Researcher: The target is a bacterial JAB domain-containing protein, possibly just one domain of it, and the starting design is a 66-residue helical minibinder.

Target sequence: MSKQEVCLLIGRDETVLWCDASDSPVLLPDSRARWEAIWRWRHELVEVAHSHPEGPLGFSSEDETTMAALTQALGRAPRFSVVAPEGMVARVEGQDVHVPDEPWWTEPLREASGMCPAGRPLSSGDATAPSSPRGAGP

Starting binder: MEKLKEIVRRFENGELTPKELNRALVIVILKAYASGGEEATELADYFAKLREEYEEEFEEERRRNQ

Computed backbone of the complex, before any changes:
Amino acid sequence: MSKQEVCLLIGRDETVLWCDASDSPVLLPDSRARWEAIWRWRHELVEVAHSHPEGPLGFSSEDETTMAALTQALGRAPRFSVVAPEGMVARVEGQDVHVPDEPWWTEPLREASGMCPAGRPLSSGDATAPSSPRGAGP
Amino acid sequence: MEKLKEIVRRFENGELTPKELNRALVIVILKAYASGGEEATELADYFAKLREEYEEEFEEERRRNQ
């Protein structure tokens, strides 16, 4: 299973307005569909979330460029967040804060991104059962 | 696809609100992406397009909750 970055546009009450998977680690407008979605929902947009499936838990320099461009285009800064296997960080008023009480959508976001699930509940009883027949990971 | 049909059926039967429908569709879309591969991505994109057909219902409910 390939790892991929996933972007969510979040509105009020943890509502997901739009979602997309991308082969790119950045939110730059070179993804026309993503830019159009941001503009379409710009008045309801509360948070722009994206995943770092292999980390780090933090904003990259590419993320900084994207966040600045979005803030300028929107005339305000939505909440920006990164979700990685080890946690979630949000940019609030220029400060990065750890988000320990994660919204409902972070687990589906991690799954879509190819992050390892929290275990294999389909195995019952016998811990020596062989792994399922999947190809070697990329 | 069977999960999608069940979700839509429940909404049409009045068992789900538009907000509940949106959340369920988002989960199905994201799980389709998680399956990986070109076929799964095409399916996820199809689900995303279907979700857009309900956007008017989602918007109306959001306005009522403001």

Where does the binder sit?

Modeller: Against the target strand that includes Val16, Leu17, Trp18 and Cys19, flanked by the target's Trp41 and Trp104. Every structure and binding outcome here is computed rather than measured.

Researcher: Does a mutant with leucine in place of Tyr33 and phenylalanine in place of Glu42 bind better or worse?

Modeller: Worse, by prediction, with no reliable placement on the target. Tyr33, in helix 2, originally rests on target Ala21 and Ala112, while Glu42, in helix 3, has no lasting contact. Neither mutation can be blamed alone.

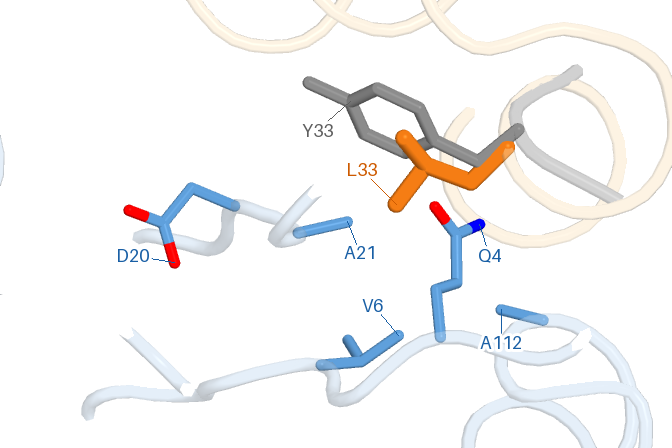
Leucine in place of Tyr33 near target Gln4, Ala21 and Ala112, with the old side chain gray, the new orange and target residues blue. The close-ups each come from a single predicted structure, whose polar contacts are dashed; a bond that most other predictions lack is treated as absent in the text.

Researcher: Imagine phenylalanine in place of Tyr33 and valine in place of Arg51. How does affinity compare?

Modeller: Predicted affinity is far higher, and both mutations carry forward. Phe33 keeps the backbone hydrogen bond to target Gln4 and adds contact with Cys19 and Asp20. In helix 3, Val51 trades arginine's hydrogen bonds to the target backbone for packing against Leu17 and Trp41, which plausibly suit a nonpolar partner.

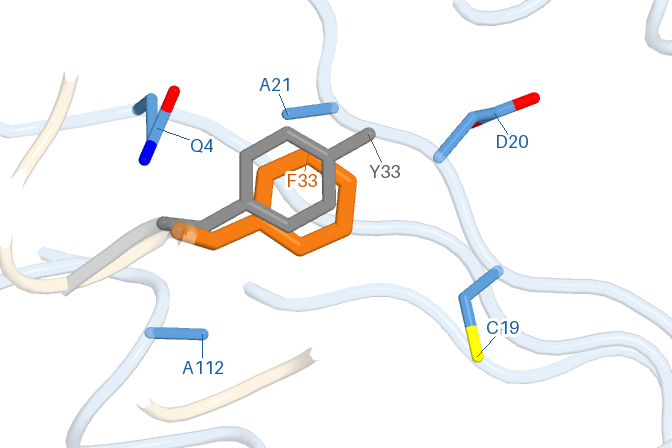
Phenylalanine in place of Tyr33, near target Gln4, Cys19 and Asp20.

Researcher: Could histidine in place of Phe47 cost some grip?

Modeller: No, the modelled grip is about unchanged, so Phe47 stays. In helix 3, histidine leaves target Trp18 and Cys19 but meets Leu17 and hydrogen-bonds to the Val16 backbone, perhaps an even exchange.

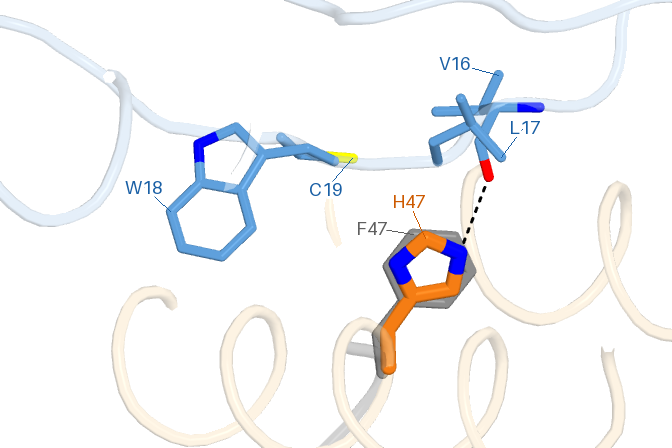
Histidine in place of Phe47, beside target Val16 through Cys19.

Researcher: Does the binder lose affinity with methionine in place of Arg23?

Modeller: Yes, a large loss is predicted. Arg23, in helix 2, lies against target Trp104, possibly because its positive charge favors the aromatic ring. The mutant has no dependable pose to examine.

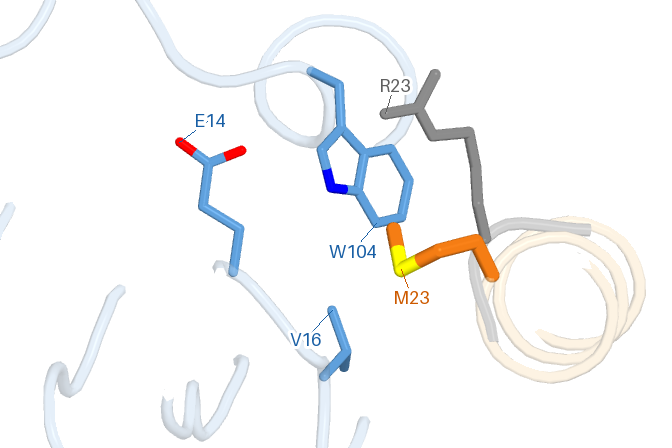
Methionine in place of Arg23, overlaid on the earlier pose near target Glu14, Val16 and Trp104.

Researcher: Is arginine in place of Glu52 better or worse for binding?

Modeller: Worse; computed binding drops. This helix 3 glutamate forms a salt bridge with target Arg40 and touches Trp41. Arginine instead brings two positive charges together, which probably repel.

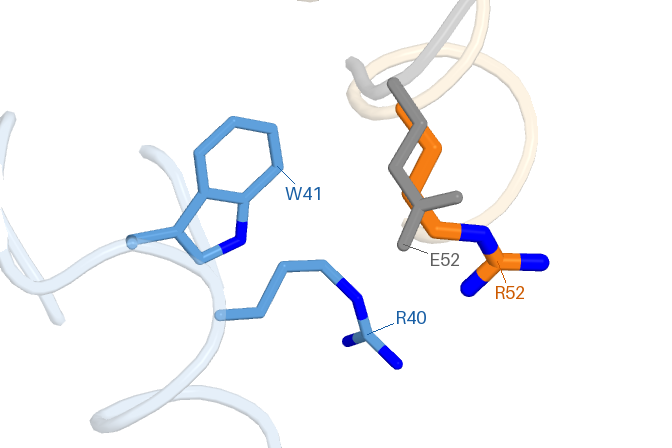
Arginine in place of Glu52, near target Arg40 and Trp41.

Researcher: Suppose the only change is phenylalanine in place of Val26. What happens to affinity?

Modeller: It is expected to be far lower. Valine, in helix 2, sits against target Val16 and Trp104; phenylalanine exchanges Trp104 for Cys19. Binder Phe47 and Ala48 also lose target Trp18, suggesting that the bulk disturbs neighboring packing.

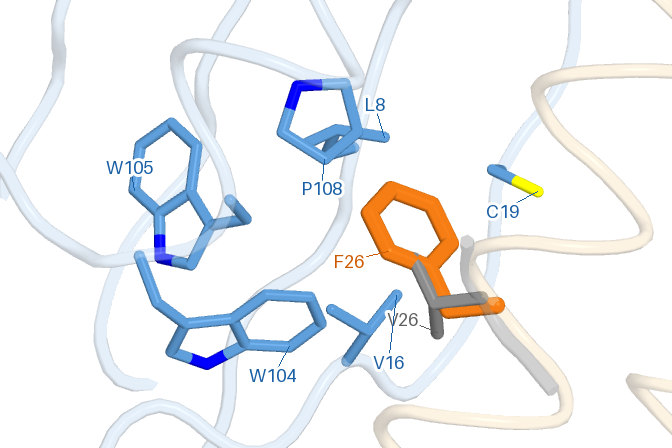
Phenylalanine in place of Val26, near target Val16, Cys19 and Trp104.

Researcher: Might tryptophan in place of Phe47 loosen the grip?

Modeller: Yes, the predicted grip loosens sharply. Tryptophan adds target Leu17 to its contacts, but binder Val51 loses that residue and binder Ala48 loses target Trp18. The larger ring may crowd its neighbors.

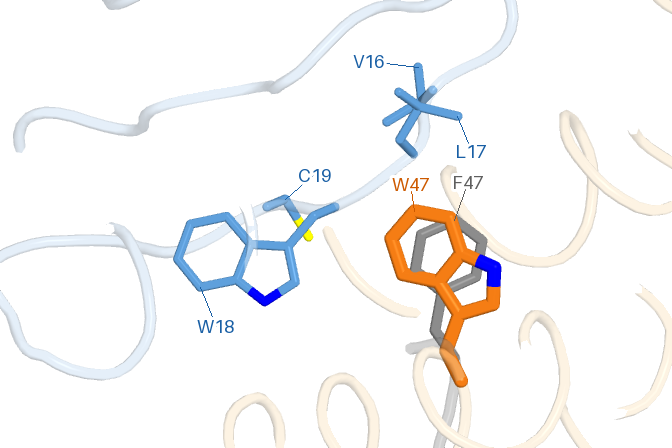
Tryptophan in place of Phe47, beside target Val16 through Cys19.

Researcher: Is affinity lost with tyrosine in place of Ala48?

Modeller: Yes, computed affinity falls. From helix 3, tyrosine retains target Trp18 and hydrogen-bonds to the Cys19 backbone. However, binder Phe33 leaves target Ala21 and Ala112, and binder Glu55 loses its salt bridge to target Arg40. Accommodating the ring apparently costs more than it returns.

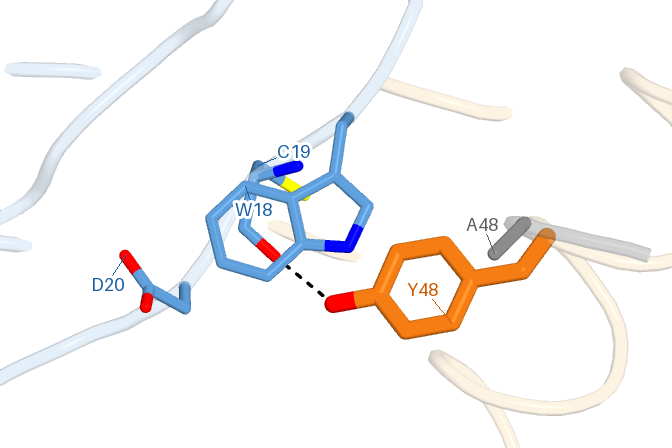
Tyrosine in place of Ala48, near target Trp18, Cys19 and Asp20.

Researcher: Would a mutant with alanine in place of Lys19 bind better or worse?

Modeller: Worse, the predictions say. This helix 2 lysine touches target Asp13, whereas alanine has no steady partner. Binder Asn22 also stops packing against target Val16, and the binder's Glu55 salt bridge disappears.

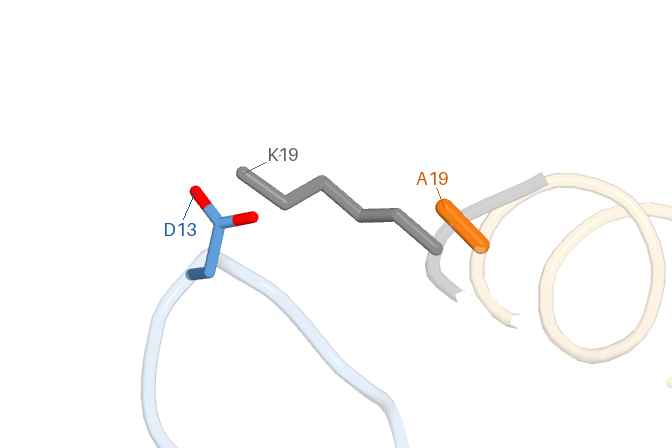
Alanine in place of Lys19, near target Asp13.

Researcher: How does glutamate in place of Lys3 compare with the best design so far?

Modeller: Its predicted affinity is higher, and Glu3 is kept. Neither residue at this helix 1 position steadily touches the target, so contacts don't explain the gain.

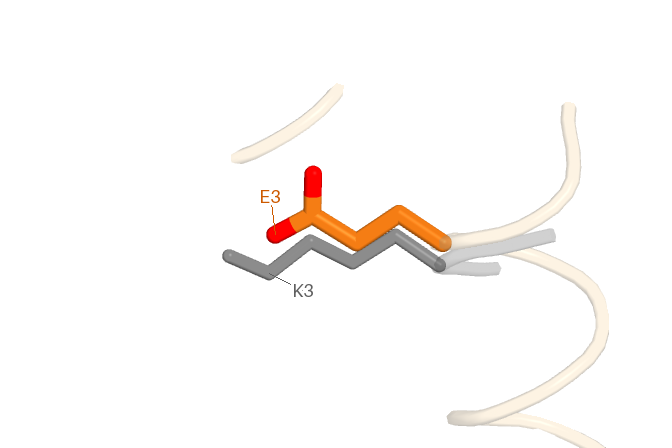
Glutamate in place of Lys3, with no target residue close enough to draw.

Researcher: Could asparagine in place of Phe47, together with valine in place of Arg62, cost some grip?

Modeller: Yes, the modelled grip is much weaker. Asn47 only grazes the target strand that phenylalanine covers. Further along helix 3, Val62 gives up contact with target Arg12 and a salt bridge to Glu44. Either mutation could be responsible.

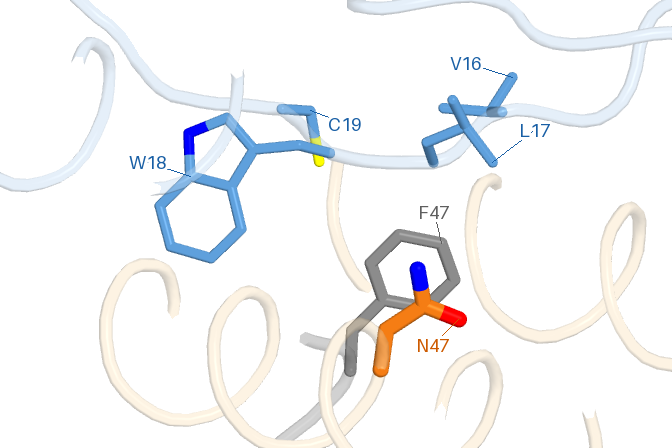
Asparagine in place of Phe47, beside target Val16 through Cys19.

Researcher: Does putting arginine back in place of Val51 reduce affinity?

Modeller: Yes, predicted affinity falls steeply. Arginine touches target Trp41 but misses Leu17, and binder Phe47 loses target Val16 and Trp18. This isolates position 51 and suggests that a compact nonpolar side chain matters there.

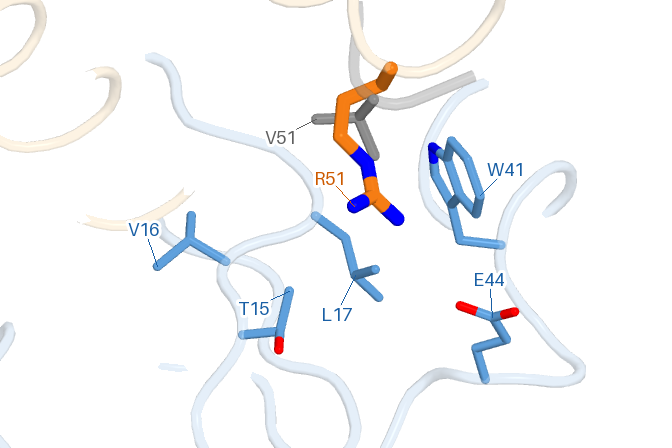
Arginine in place of Val51, near target Val16, Leu17 and Trp41.

Researcher: Is binding better or worse with tyrosine in place of Arg62?

Modeller: Better in the prediction, so Tyr62 carries forward. It gives up the salt bridge to target Glu44 but lies against Arg12 and Asp13. Removing a positive charge beside target Arg12 probably helps, and binder Glu59 now pairs with that arginine.

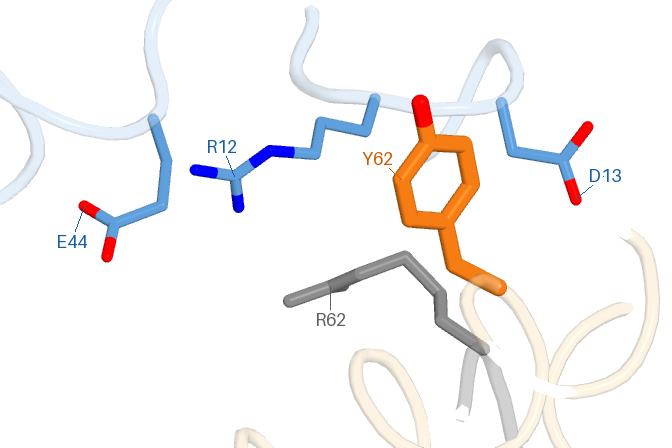
Tyrosine in place of Arg62, near target Arg12, Asp13 and Glu44.

Researcher: Picture valine in place of Phe33. How does affinity compare?

Modeller: Computed affinity is lower. The backbone hydrogen bond to target Gln4 survives, but packing against Val6, Cys19 and Asp20 vanishes. Valine seems too short to replace the ring.

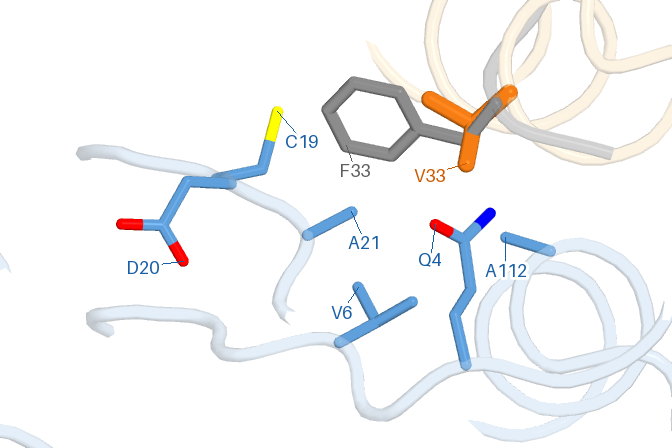
Valine in place of Phe33, near target Gln4, Val6, Cys19 and Asp20.

Researcher: Could serine in place of Phe47 and glycine in place of Ala48 weaken the hold?

Modeller: Yes, the predicted hold weakens greatly, and the binder shifts. Ser47 loses the target strand, and Gly48 no longer rests on target Trp18. Stripping away nonpolar surface is a likely cause, though the mutations' shares are unknown.

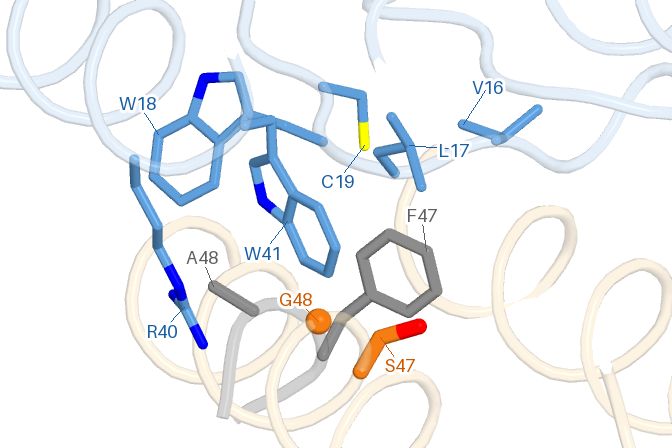
Serine in place of Phe47 and glycine in place of Ala48, near target Val16 through Cys19, Arg40 and Trp41.

Researcher: Does the binder lose affinity with valine in place of Ile29?

Modeller: No, it is predicted to gain, and Val29 is kept. In helix 2, isoleucine only brushes target Cys19, while valine settles against it, perhaps because the smaller side chain fits more easily.

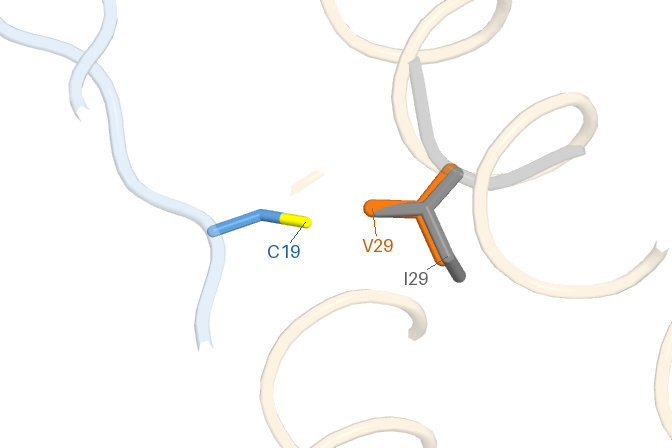
Valine in place of Ile29, beside target Cys19.

Researcher: With glycine in place of Lys19, does the binder hold the target more tightly or less?

Modeller: Neither; modelled binding is about the same, and Lys19 stays. Glycine loses the salt bridge to target Asp13, so losing that partner cannot by itself explain the alanine result.

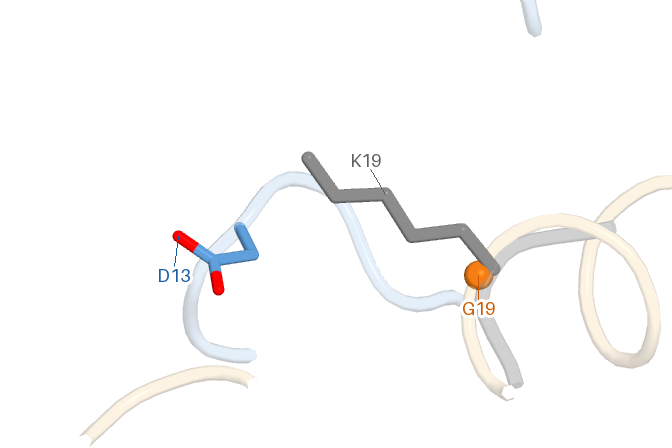
Glycine in place of Lys19, near target Asp13.

Researcher: Imagine leucine in place of Ala44. Where does affinity stand?

Modeller: Lower, by prediction. Alanine, in helix 3, scarcely reaches target Cys19, while leucine contacts both Cys19 and Asp20. The added packing doesn't explain the drop.

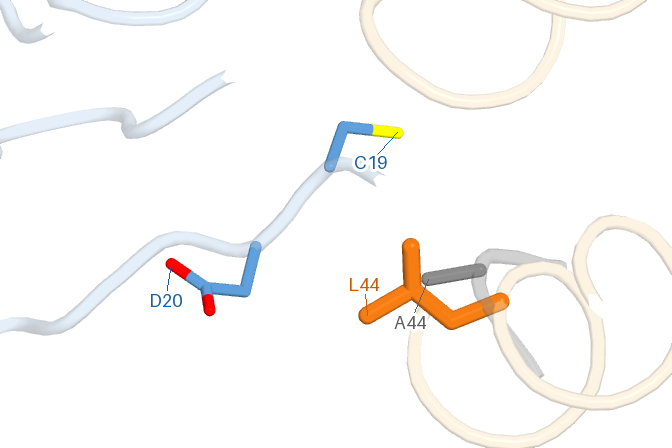
Leucine in place of Ala44, near target Cys19 and Asp20.

Researcher: Which design is best overall?

Modeller: The one carrying Glu3, Val29, Phe33, Val51 and Tyr62. It is predicted to bind far better than the start, with a confidently modelled interface.

Its sequence: MEELKEIVRRFENGELTPKELNRALVIVVLKAFASGGEEATELADYFAKLVEEYEEEFEEEYRRNQ

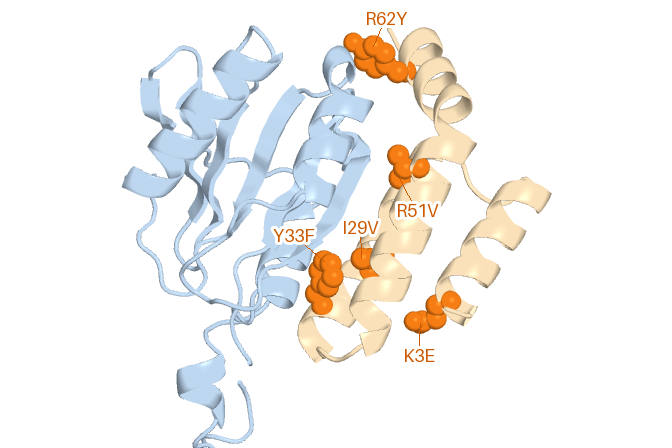
The final complex, with the target pale blue, the binder pale orange and side chains that differ from the start as orange spheres.

Researcher: What does this target want from a binder?

Modeller: The predictions favor closely fitted nonpolar packing along target Val16 through Cys19. On the binder, that means phenylalanine at 33, phenylalanine or histidine at 47, valines at 26, 29 and 51, and alanines at 44 and 48. Around that core, they favor Arg23 against target Trp104, Glu52 near target Arg40, and Tyr62 beside target Arg12. They disfavor extra bulk at binder positions 26, 44, 47 and 48, losing the ring at 33 and probably at 47, and arginine at 51 or 52.